Side-chain changes in a minibinder against YciE

The binding site on YciE, a bacterial ferritin-like metal-binding protein, poses a problem of mixed charge. Its helices present a run of lysines beside a run of acidic residues, with small nonpolar patches among them. A binder must meet both kinds of charge while competing with the water around them. Every structure and outcome described here comes from computation, and none from measurement.

Target sequence: MKLNNLNDLFVHELKDIYNAEKQITKALPKMMKEASSSQLKKAFEMHLSETEKQIERLEQVFDILGMKASGEKCKAMEGIIKEAQDMMSENADSDVMDAALIASAQRVEHYEIAGYGTLCTYAKQLGHKEILNLLHTTLEEEKATDLKLTDLAESKINVKAEHKGAK

Starting 81-residue minibinder: DRERRVSRAQIRYALRKARYAYARGIDEITNADMAEFDEASDRFQDDWMEHGTVSADTYDDYMAALDRLIRRAERRRRARQ

In silico complex, binder last:
């Protein structure tokens, strides 16, 4: 595929994030099962619910562009998820695993924040006002999820994981 | 059509049903249940990613696997009450 202009790059990046979102819907249930903290399990369930809506918004974006909703495998997200899977296969204390799961989830969020932030700047430059509103809604959701995970880590989960090895 | 494809609404329904099953019964779903469902879920996602939708056969397999997962989790939950 040849990228001749900003619109081509915009579509390329849309297809990447669309695939990434689908990969996330498969990863989150496994993380929910692995998590021991009920608060963390709930955070992952809420994240899954948001991701489903975010996929719907991306499908609306493709509809506005008159394009078939399709993606190409996002190698970055595949790598992030594979690292999370490798971590979940480790023999670790359940509180330590919860801390590791948050770290994995935040890598997912920051990939998405970068992706949607970039897409928003492209949509704005291209004059896609309705598309920009859809993408910006998702961007703000990803930022909020990242903050919730940081709050959970700092207030409870990392503290519990530290105490497991303190004595 | 020979290879009938399901609507976007059906895909959304399937994903929502799965999420509800996880939210309600995650502690009653075993690793074996998850592995069995993952097999059908992988085919669903591959088809969805490739074509923007899934074939009726792939959809039916997904929904059957999900129904088994839900039924087993419900049985285990009732046994604990």
């Amino acid at each position: 595929m040849k990228l001749n202009n900003l619109n081509d790059l915009f579509v390329h990046e849309l297809k990447d994030i669309y695939n990434a979102e689908k990969q996330i819907t498969k990863a989150l249930p496994k993380m929910m099962k692995e998590a021991s903290s009920s608060q963390l399990k709930k955070a992952f369930e809420m994240h899954l619910s948001e991701t489903e809506k975010q996929i719907e918004r991306l499908e609306q974006v493709f509809d506005i562009l008159g394009m078939k909703a399709s993606g190409e495998k996002c190698k970055a997200m595949e790598g992030i998820i594979k690292e999370a899977q490798d971590m979940m296969s480790e023999n670790a204390d359940s509180d330590v695993m919860d801390a590791a799961l948050i770290a994995s989830a935040q890598r997912v969020e920051h990939y998405e924040i970068a992706g949607y932030g970039t897409l928003c700047t492209y949509a704005k430059q291209l004059g896609h006002k309705e598309i920009l509103n859809l993408l910006h809604t998702t961007l703000e959701e990803e930022k909020a999820t990242d903050l919730k995970l940081t709050d959970l880590a700092e207030s409870k989960i990392n503290v519990k994981a530290e105490h497991k090895g303190a004595k | 059509d020979r290879e009938r494809r399901v609507s976007r609404a059906q895909i959304r329904y399937a994903l929502r049903k799965a999420r509800y099953a996880y939210a309600r019964g995650i502690d009653e779903i075993t690793n074996a249940d998850m592995a069995e469902f993952d097999e059908a879920s992988d085919r669903f996602q591959d088809d969805w990613m490739e074509h923007g939708t899934v074939s009726a056969d792939t959809y039916d397999d997904y929904m059957a696997a999900l129904d088994r997962l839900i039924r087993r989790a419900e049985r285990r939950r009732r046994a604990r009450q």

In the starting design, Arg8, Arg12 and Arg19 of binder helix 1 face the acidic stretch, while Asp38 and Asp42 of binder helix 2 face the lysines. All mutations are in the binder. Each variant is made from and compared with the running best, initially the starting design.

1. Q45L, in helix 2, is expected to reduce affinity sharply. Binder Gln45 hydrogen-bonds to the backbone of target Lys22 and rests against target Lys26, whereas the leucine variant cannot be placed reliably on the target. A leucine side chain cannot form that hydrogen bond, which may matter in this background.

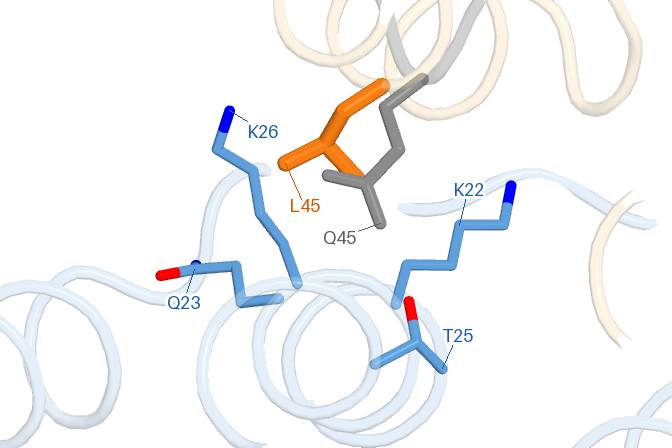
Q45L beside target Lys22, Thr25 and Lys26, with the old side chain gray, the new one orange and target residues blue. Only one of the repeated predictions is pictured each time, with dashes for its possible hydrogen bonds; only those that persist from model to model count as bonds in the text.

2. D38F leaves the modelled interface essentially unchanged. In helix 2, Asp38 forms a salt bridge with target Lys30, while phenylalanine instead lies against target Pro29 and Lys30. The new packing may offset the loss of the charge pair and of contacts made by binder Met34 and Met49. The mutation is not kept.

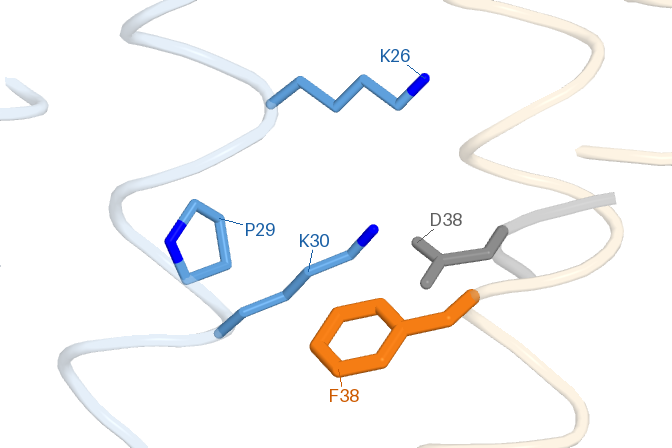
D38F with target Lys26, Pro29 and Lys30.

3. With H51E, predicted affinity stays about the same. At this end of helix 2, both histidine and glutamate hydrogen-bond to target Lys68 through their backbone, which probably makes the swap easy to tolerate. The starting design remains the running best.

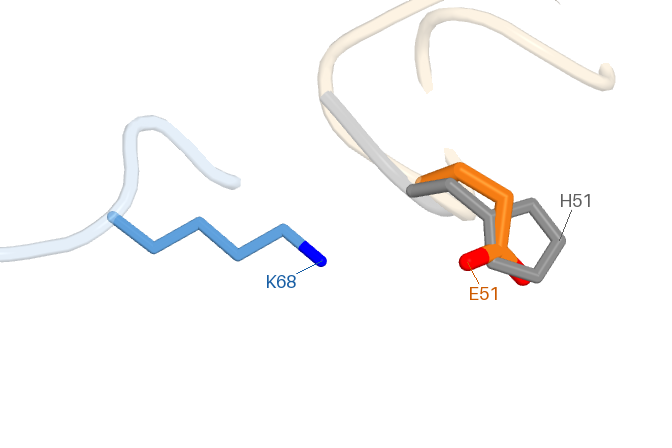
H51E next to target Lys68.

4. R16K makes no appreciable difference to the modelled interface. Arg16 in helix 1 only grazes target Glu52 and Glu56, and lysine grazes Glu52 alone. The exchange preserves positive charge at a peripheral position and is not carried forward.

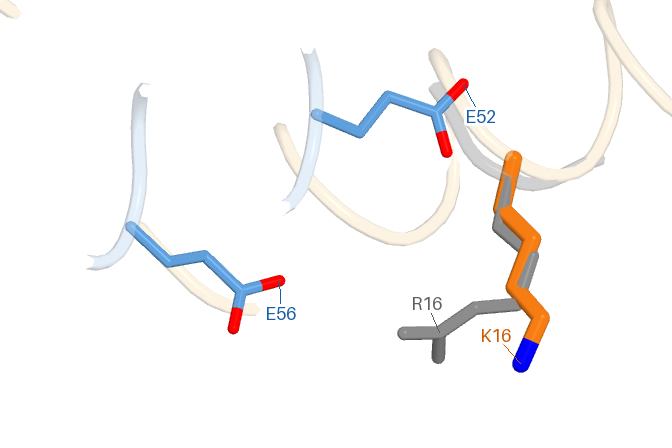
R16K with target Glu52 and Glu56.

5. With M49T, the modelled interface improves greatly. Met49 in helix 2 simply rests against target Asn19, but threonine hydrogen-bonds to it, and its backbone bonds to that of target Gly71. Binder Leu15 and Gln45 gain packing against target Glu52 and Lys22, respectively, although binder Arg19 loses its salt bridge to target Glu45. A polar partner seems to suit the asparagine amide. This variant becomes the running best.

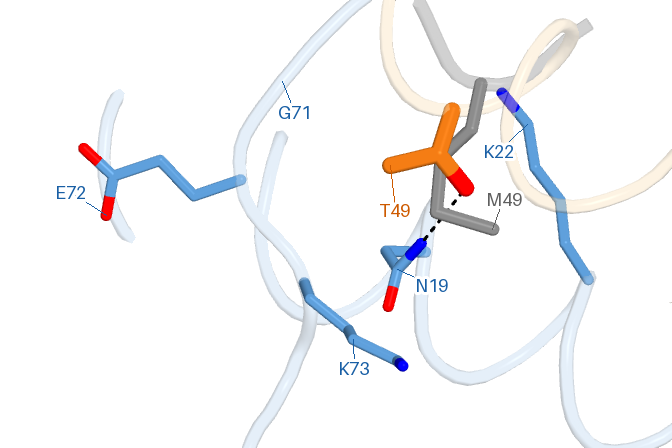
M49T among target Asn19, Lys22 and Gly71.

6. L15V is expected to reduce affinity. Both side chains contact target Glu52 from helix 1. Elsewhere, binder Thr49 loses its hydrogen bond to target Asn19, while new bonds link binder Trp48 to target Glu59 and binder Gly52 to target Ala69. These mixed changes offer no clear explanation, though valine's lower helix propensity may contribute. Leu15 stays.

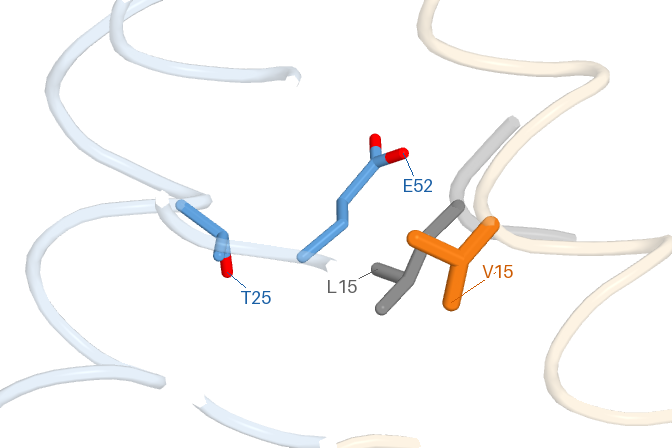
L15V with target Thr25 and Glu52.

7. G52R causes the modelled interface to deteriorate. The binder's loop glycine makes only glancing contacts, whereas arginine pairs with target Asp63, hydrogen-bonds to the backbone of target Glu59 and lies against target Ala69. However, binder Arg8 loses its packing against Glu59, and binder Arg12 its salt bridge. The added arginine may compete for an acidic patch that is already engaged, and it is not kept.

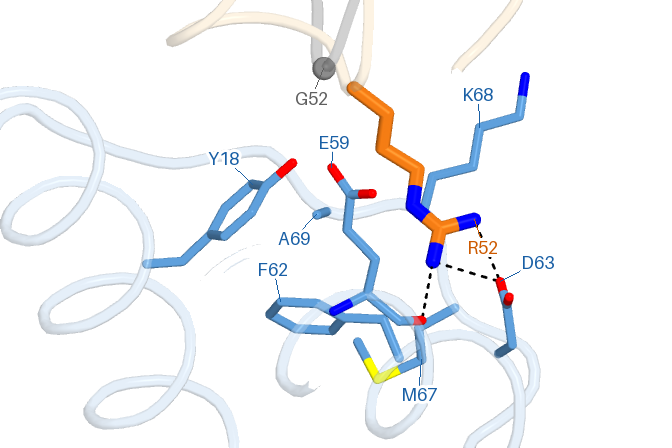
G52R near target Glu59, Asp63 and Ala69.

8. Together, L15R, R16E and D42E are expected to reduce affinity substantially. Binder Arg15 adds a salt bridge to target Glu52, but binder Arg19 loses its hold on that residue, and binder Arg12 its bridge to target Glu59. Binder Glu16 brings negative charge close to target Glu56, while binder Glu42 preserves the pairing with target Lys26. Repulsion and competition along helix 1 are plausible causes, but no mutation is isolated. All three are discarded.

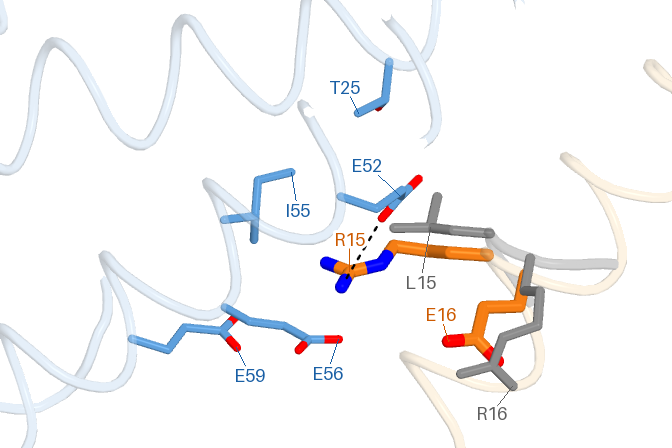
L15R and R16E facing target Glu52, Glu56 and Glu59.

9. H51Y is expected to enhance affinity. In the running best, binder His51 only brushes target Lys68 and Ser70, and tyrosine brushes just Ser70, so the contacts do not explain the gain. Tyr51 is carried forward alongside Thr49.

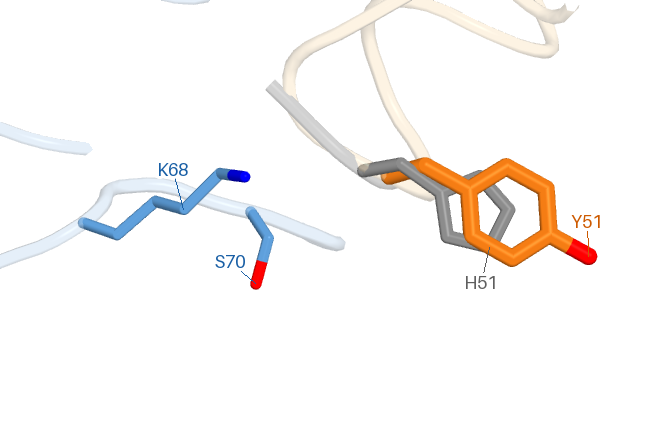
H51Y beside target Lys68 and Ser70.

10. When N31D, Q45L and T49E are combined in helix 2, the modelled interface improves. Binder Asp31 turns a marginal contact with target Lys33 into a salt bridge. Binder Glu49 retains a hydrogen bond to target Asn19, packs against it and target Gly71, and pairs with target Lys22. Binder Leu45 keeps glutamine's packing but gives up its hydrogen bonds. The new charge pairs may compensate for a leucine that is harmful alone in the starting design, although individual contributions cannot be separated. All three mutations enter the running best.

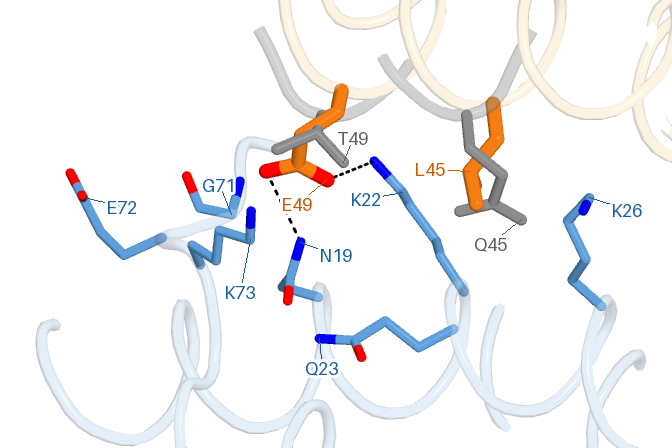
T49E and Q45L with target Asn19, Lys22, Lys26 and Gly71.

11. With S41V, the modelled interface deteriorates severely. Ser41 in helix 2 scarcely reaches target Lys26, and the valine variant has no dependable binding arrangement. So slight an original contact does not account for so large an effect. The running best is unchanged.

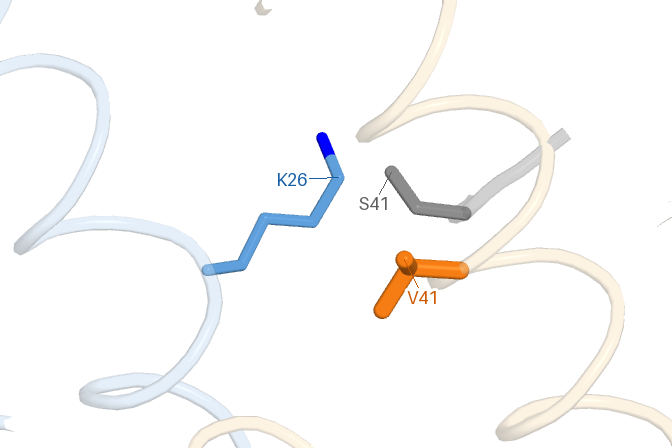
S41V near target Lys26, with the variant overlaid on the earlier design's pose.

12. W48F is expected to reduce affinity greatly. Trp48 in helix 2 lies against target Lys22 and Ile55, whereas phenylalanine only skims target Tyr18 and Glu59. Binder Arg8, Arg12 and Leu15 also lose contacts. The larger indole ring probably spans a surface that a phenyl ring cannot cover, and tryptophan is retained.

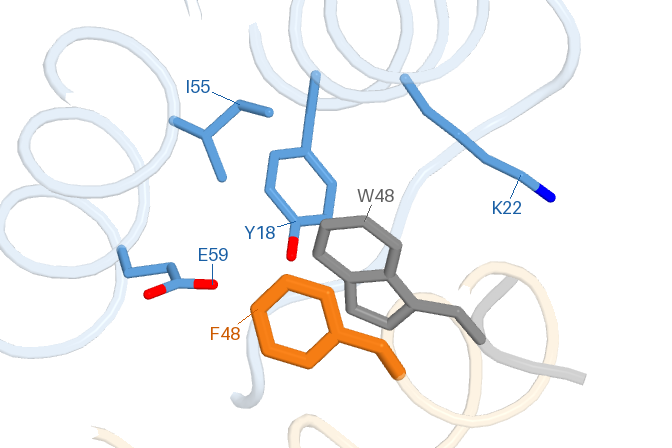
W48F among target Tyr18, Lys22, Ile55 and Glu59.

13. Pairing G25Y with S41V improves the modelled interface. Binder Val41 now packs against target Lys26, and binder Ile26 gains contact with target Lys41. Neither glycine nor tyrosine at binder position 25 touches the target consistently. Since S41V alone is strongly unfavorable in the same background, G25Y evidently changes its effect, perhaps because replacing a flexible glycine steadies helix 1. Both mutations are carried forward.

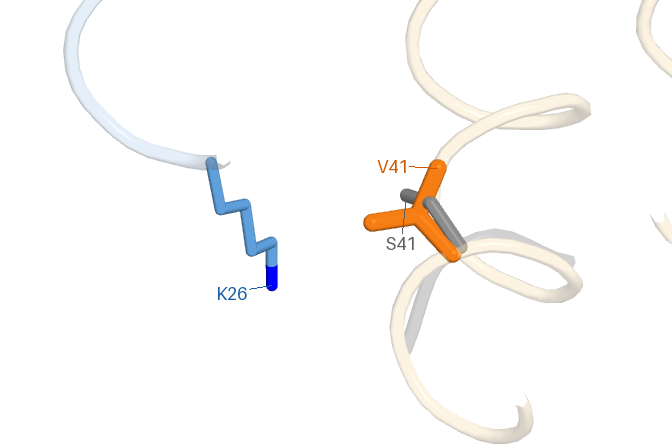
S41V beside target Lys26.

14. The combination of R16K, R19I and D42H is expected to reduce affinity sharply. In the running best, binder Arg19 bridges target Glu45 and Glu52 and lies along target Leu48 and Ser49, while binder Asp42 pairs with target Lys26. The variant has no reliable placement and is dropped. Because R16K alone is neutral in the starting design, removal of the other two charges is the likelier cause.

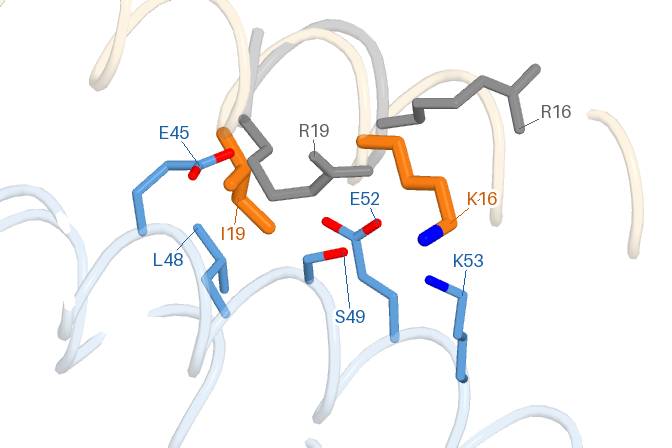
R19I and R16K overlaid on the earlier design's pose, with target Glu45, Leu48, Ser49 and Glu52.

15. When W48F is applied to the current running best, the modelled interface deteriorates greatly. Phenylalanine here packs against target Lys22 and bonds to it through the backbone, but lacks tryptophan's contact with target Ile55. Binder Glu49 also loses its salt bridge to Lys22. Both phenylalanine variants give up the Ile55 packing, which supports the inference that ring size matters. Trp48 stays.

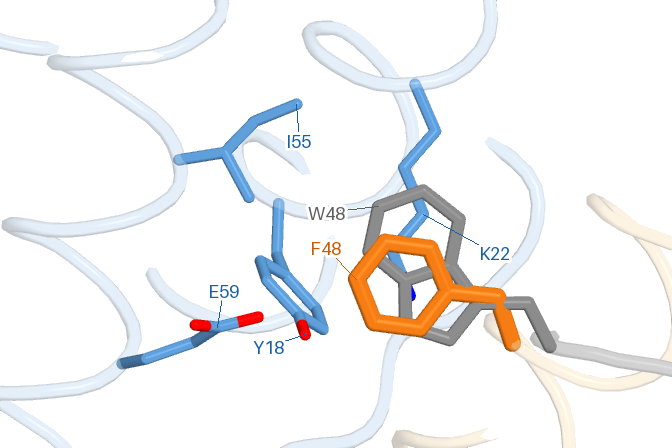
W48F with target Tyr18, Lys22, Ile55 and Glu59.

16. I26F is expected to reduce affinity. Ile26 in helix 1 sits against target Met32, Lys33 and Lys41. Phenylalanine loses the Lys33 contact, although binder Met34 regains packing against target Pro29 and Lys30. The branched aliphatic side chain may fit this patch better than a flat ring, and it is retained.

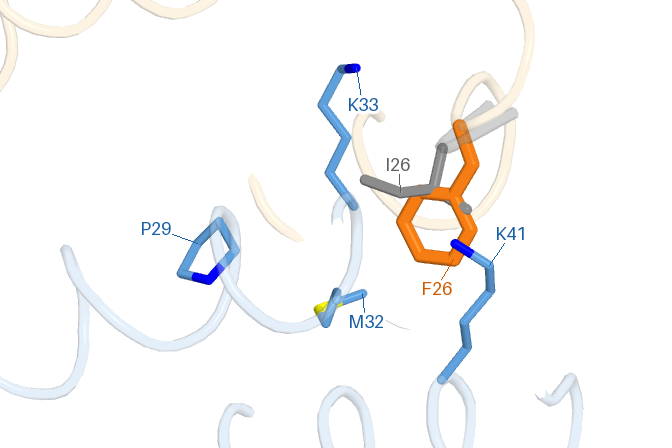
I26F near target Met32, Lys33 and Lys41.

17. With R12E, R16K and D27M in helix 1, the modelled interface deteriorates severely. Binder Arg12 originally rests against target Glu56 and pairs with target Glu59, while binder Arg16 and Asp27 make only marginal contacts. No trustworthy arrangement emerges for the variant, which is discarded. Charge reversal opposite two glutamates is a plausible cause, though R12E is not tested alone.

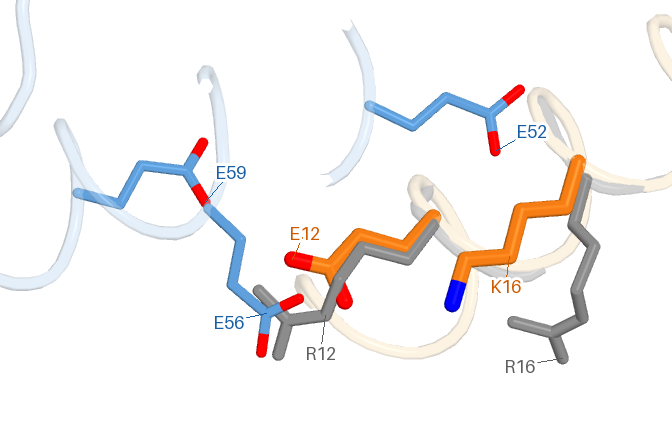
R12E and R16K overlaid on the earlier design's pose, with target Glu52, Glu56 and Glu59.

The best design overall is variant 13, which differs from the start by G25Y, N31D, S41V, Q45L, M49E and H51Y. Its interface is predicted with confidence and is greatly improved over the starting model.

Final sequence: DRERRVSRAQIRYALRKARYAYARYIDEITDADMAEFDEAVDRFLDDWEEYGTVSADTYDDYMAALDRLIRRAERRRRARQ

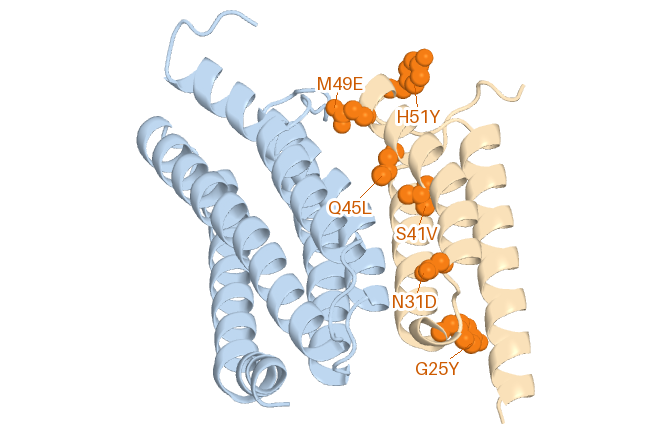
The whole final complex, with the target pale blue, the binder pale orange and side chains that differ from the start as orange spheres.

Against this target, the predictions favor a binder with two oppositely charged helices. On helix 1, Arg8 and Arg12 pair with target Asp63 and Glu59, and Arg19 with target Glu45 and Glu52. On helix 2, Asp31, Asp38, Asp42 and Glu49 pair with target Lys33, Lys30, Lys26 and Lys22, respectively, although position 38 tolerates phenylalanine in the starting design. Binder position 49 appears to suit a polar side chain that can hydrogen-bond to target Asn19.

For packing, the models prefer tryptophan at binder position 48, spanning target Lys22 and Ile55, along with isoleucine at 26 and leucine at 15. Binder Val41 and Leu45 lie against target Lys26 but are favored only with their accompanying mutations. Binder Tyr51, and Tyr25 alongside Val41, help despite having little or no target contact.

The predictions disfavor a smaller ring at binder position 48, phenylalanine at 26 and an extra arginine at 52. Less directly, the combined variants argue against placing acidic residues opposite the target's glutamates or removing the charges of binder Arg12, Arg19 and Asp42.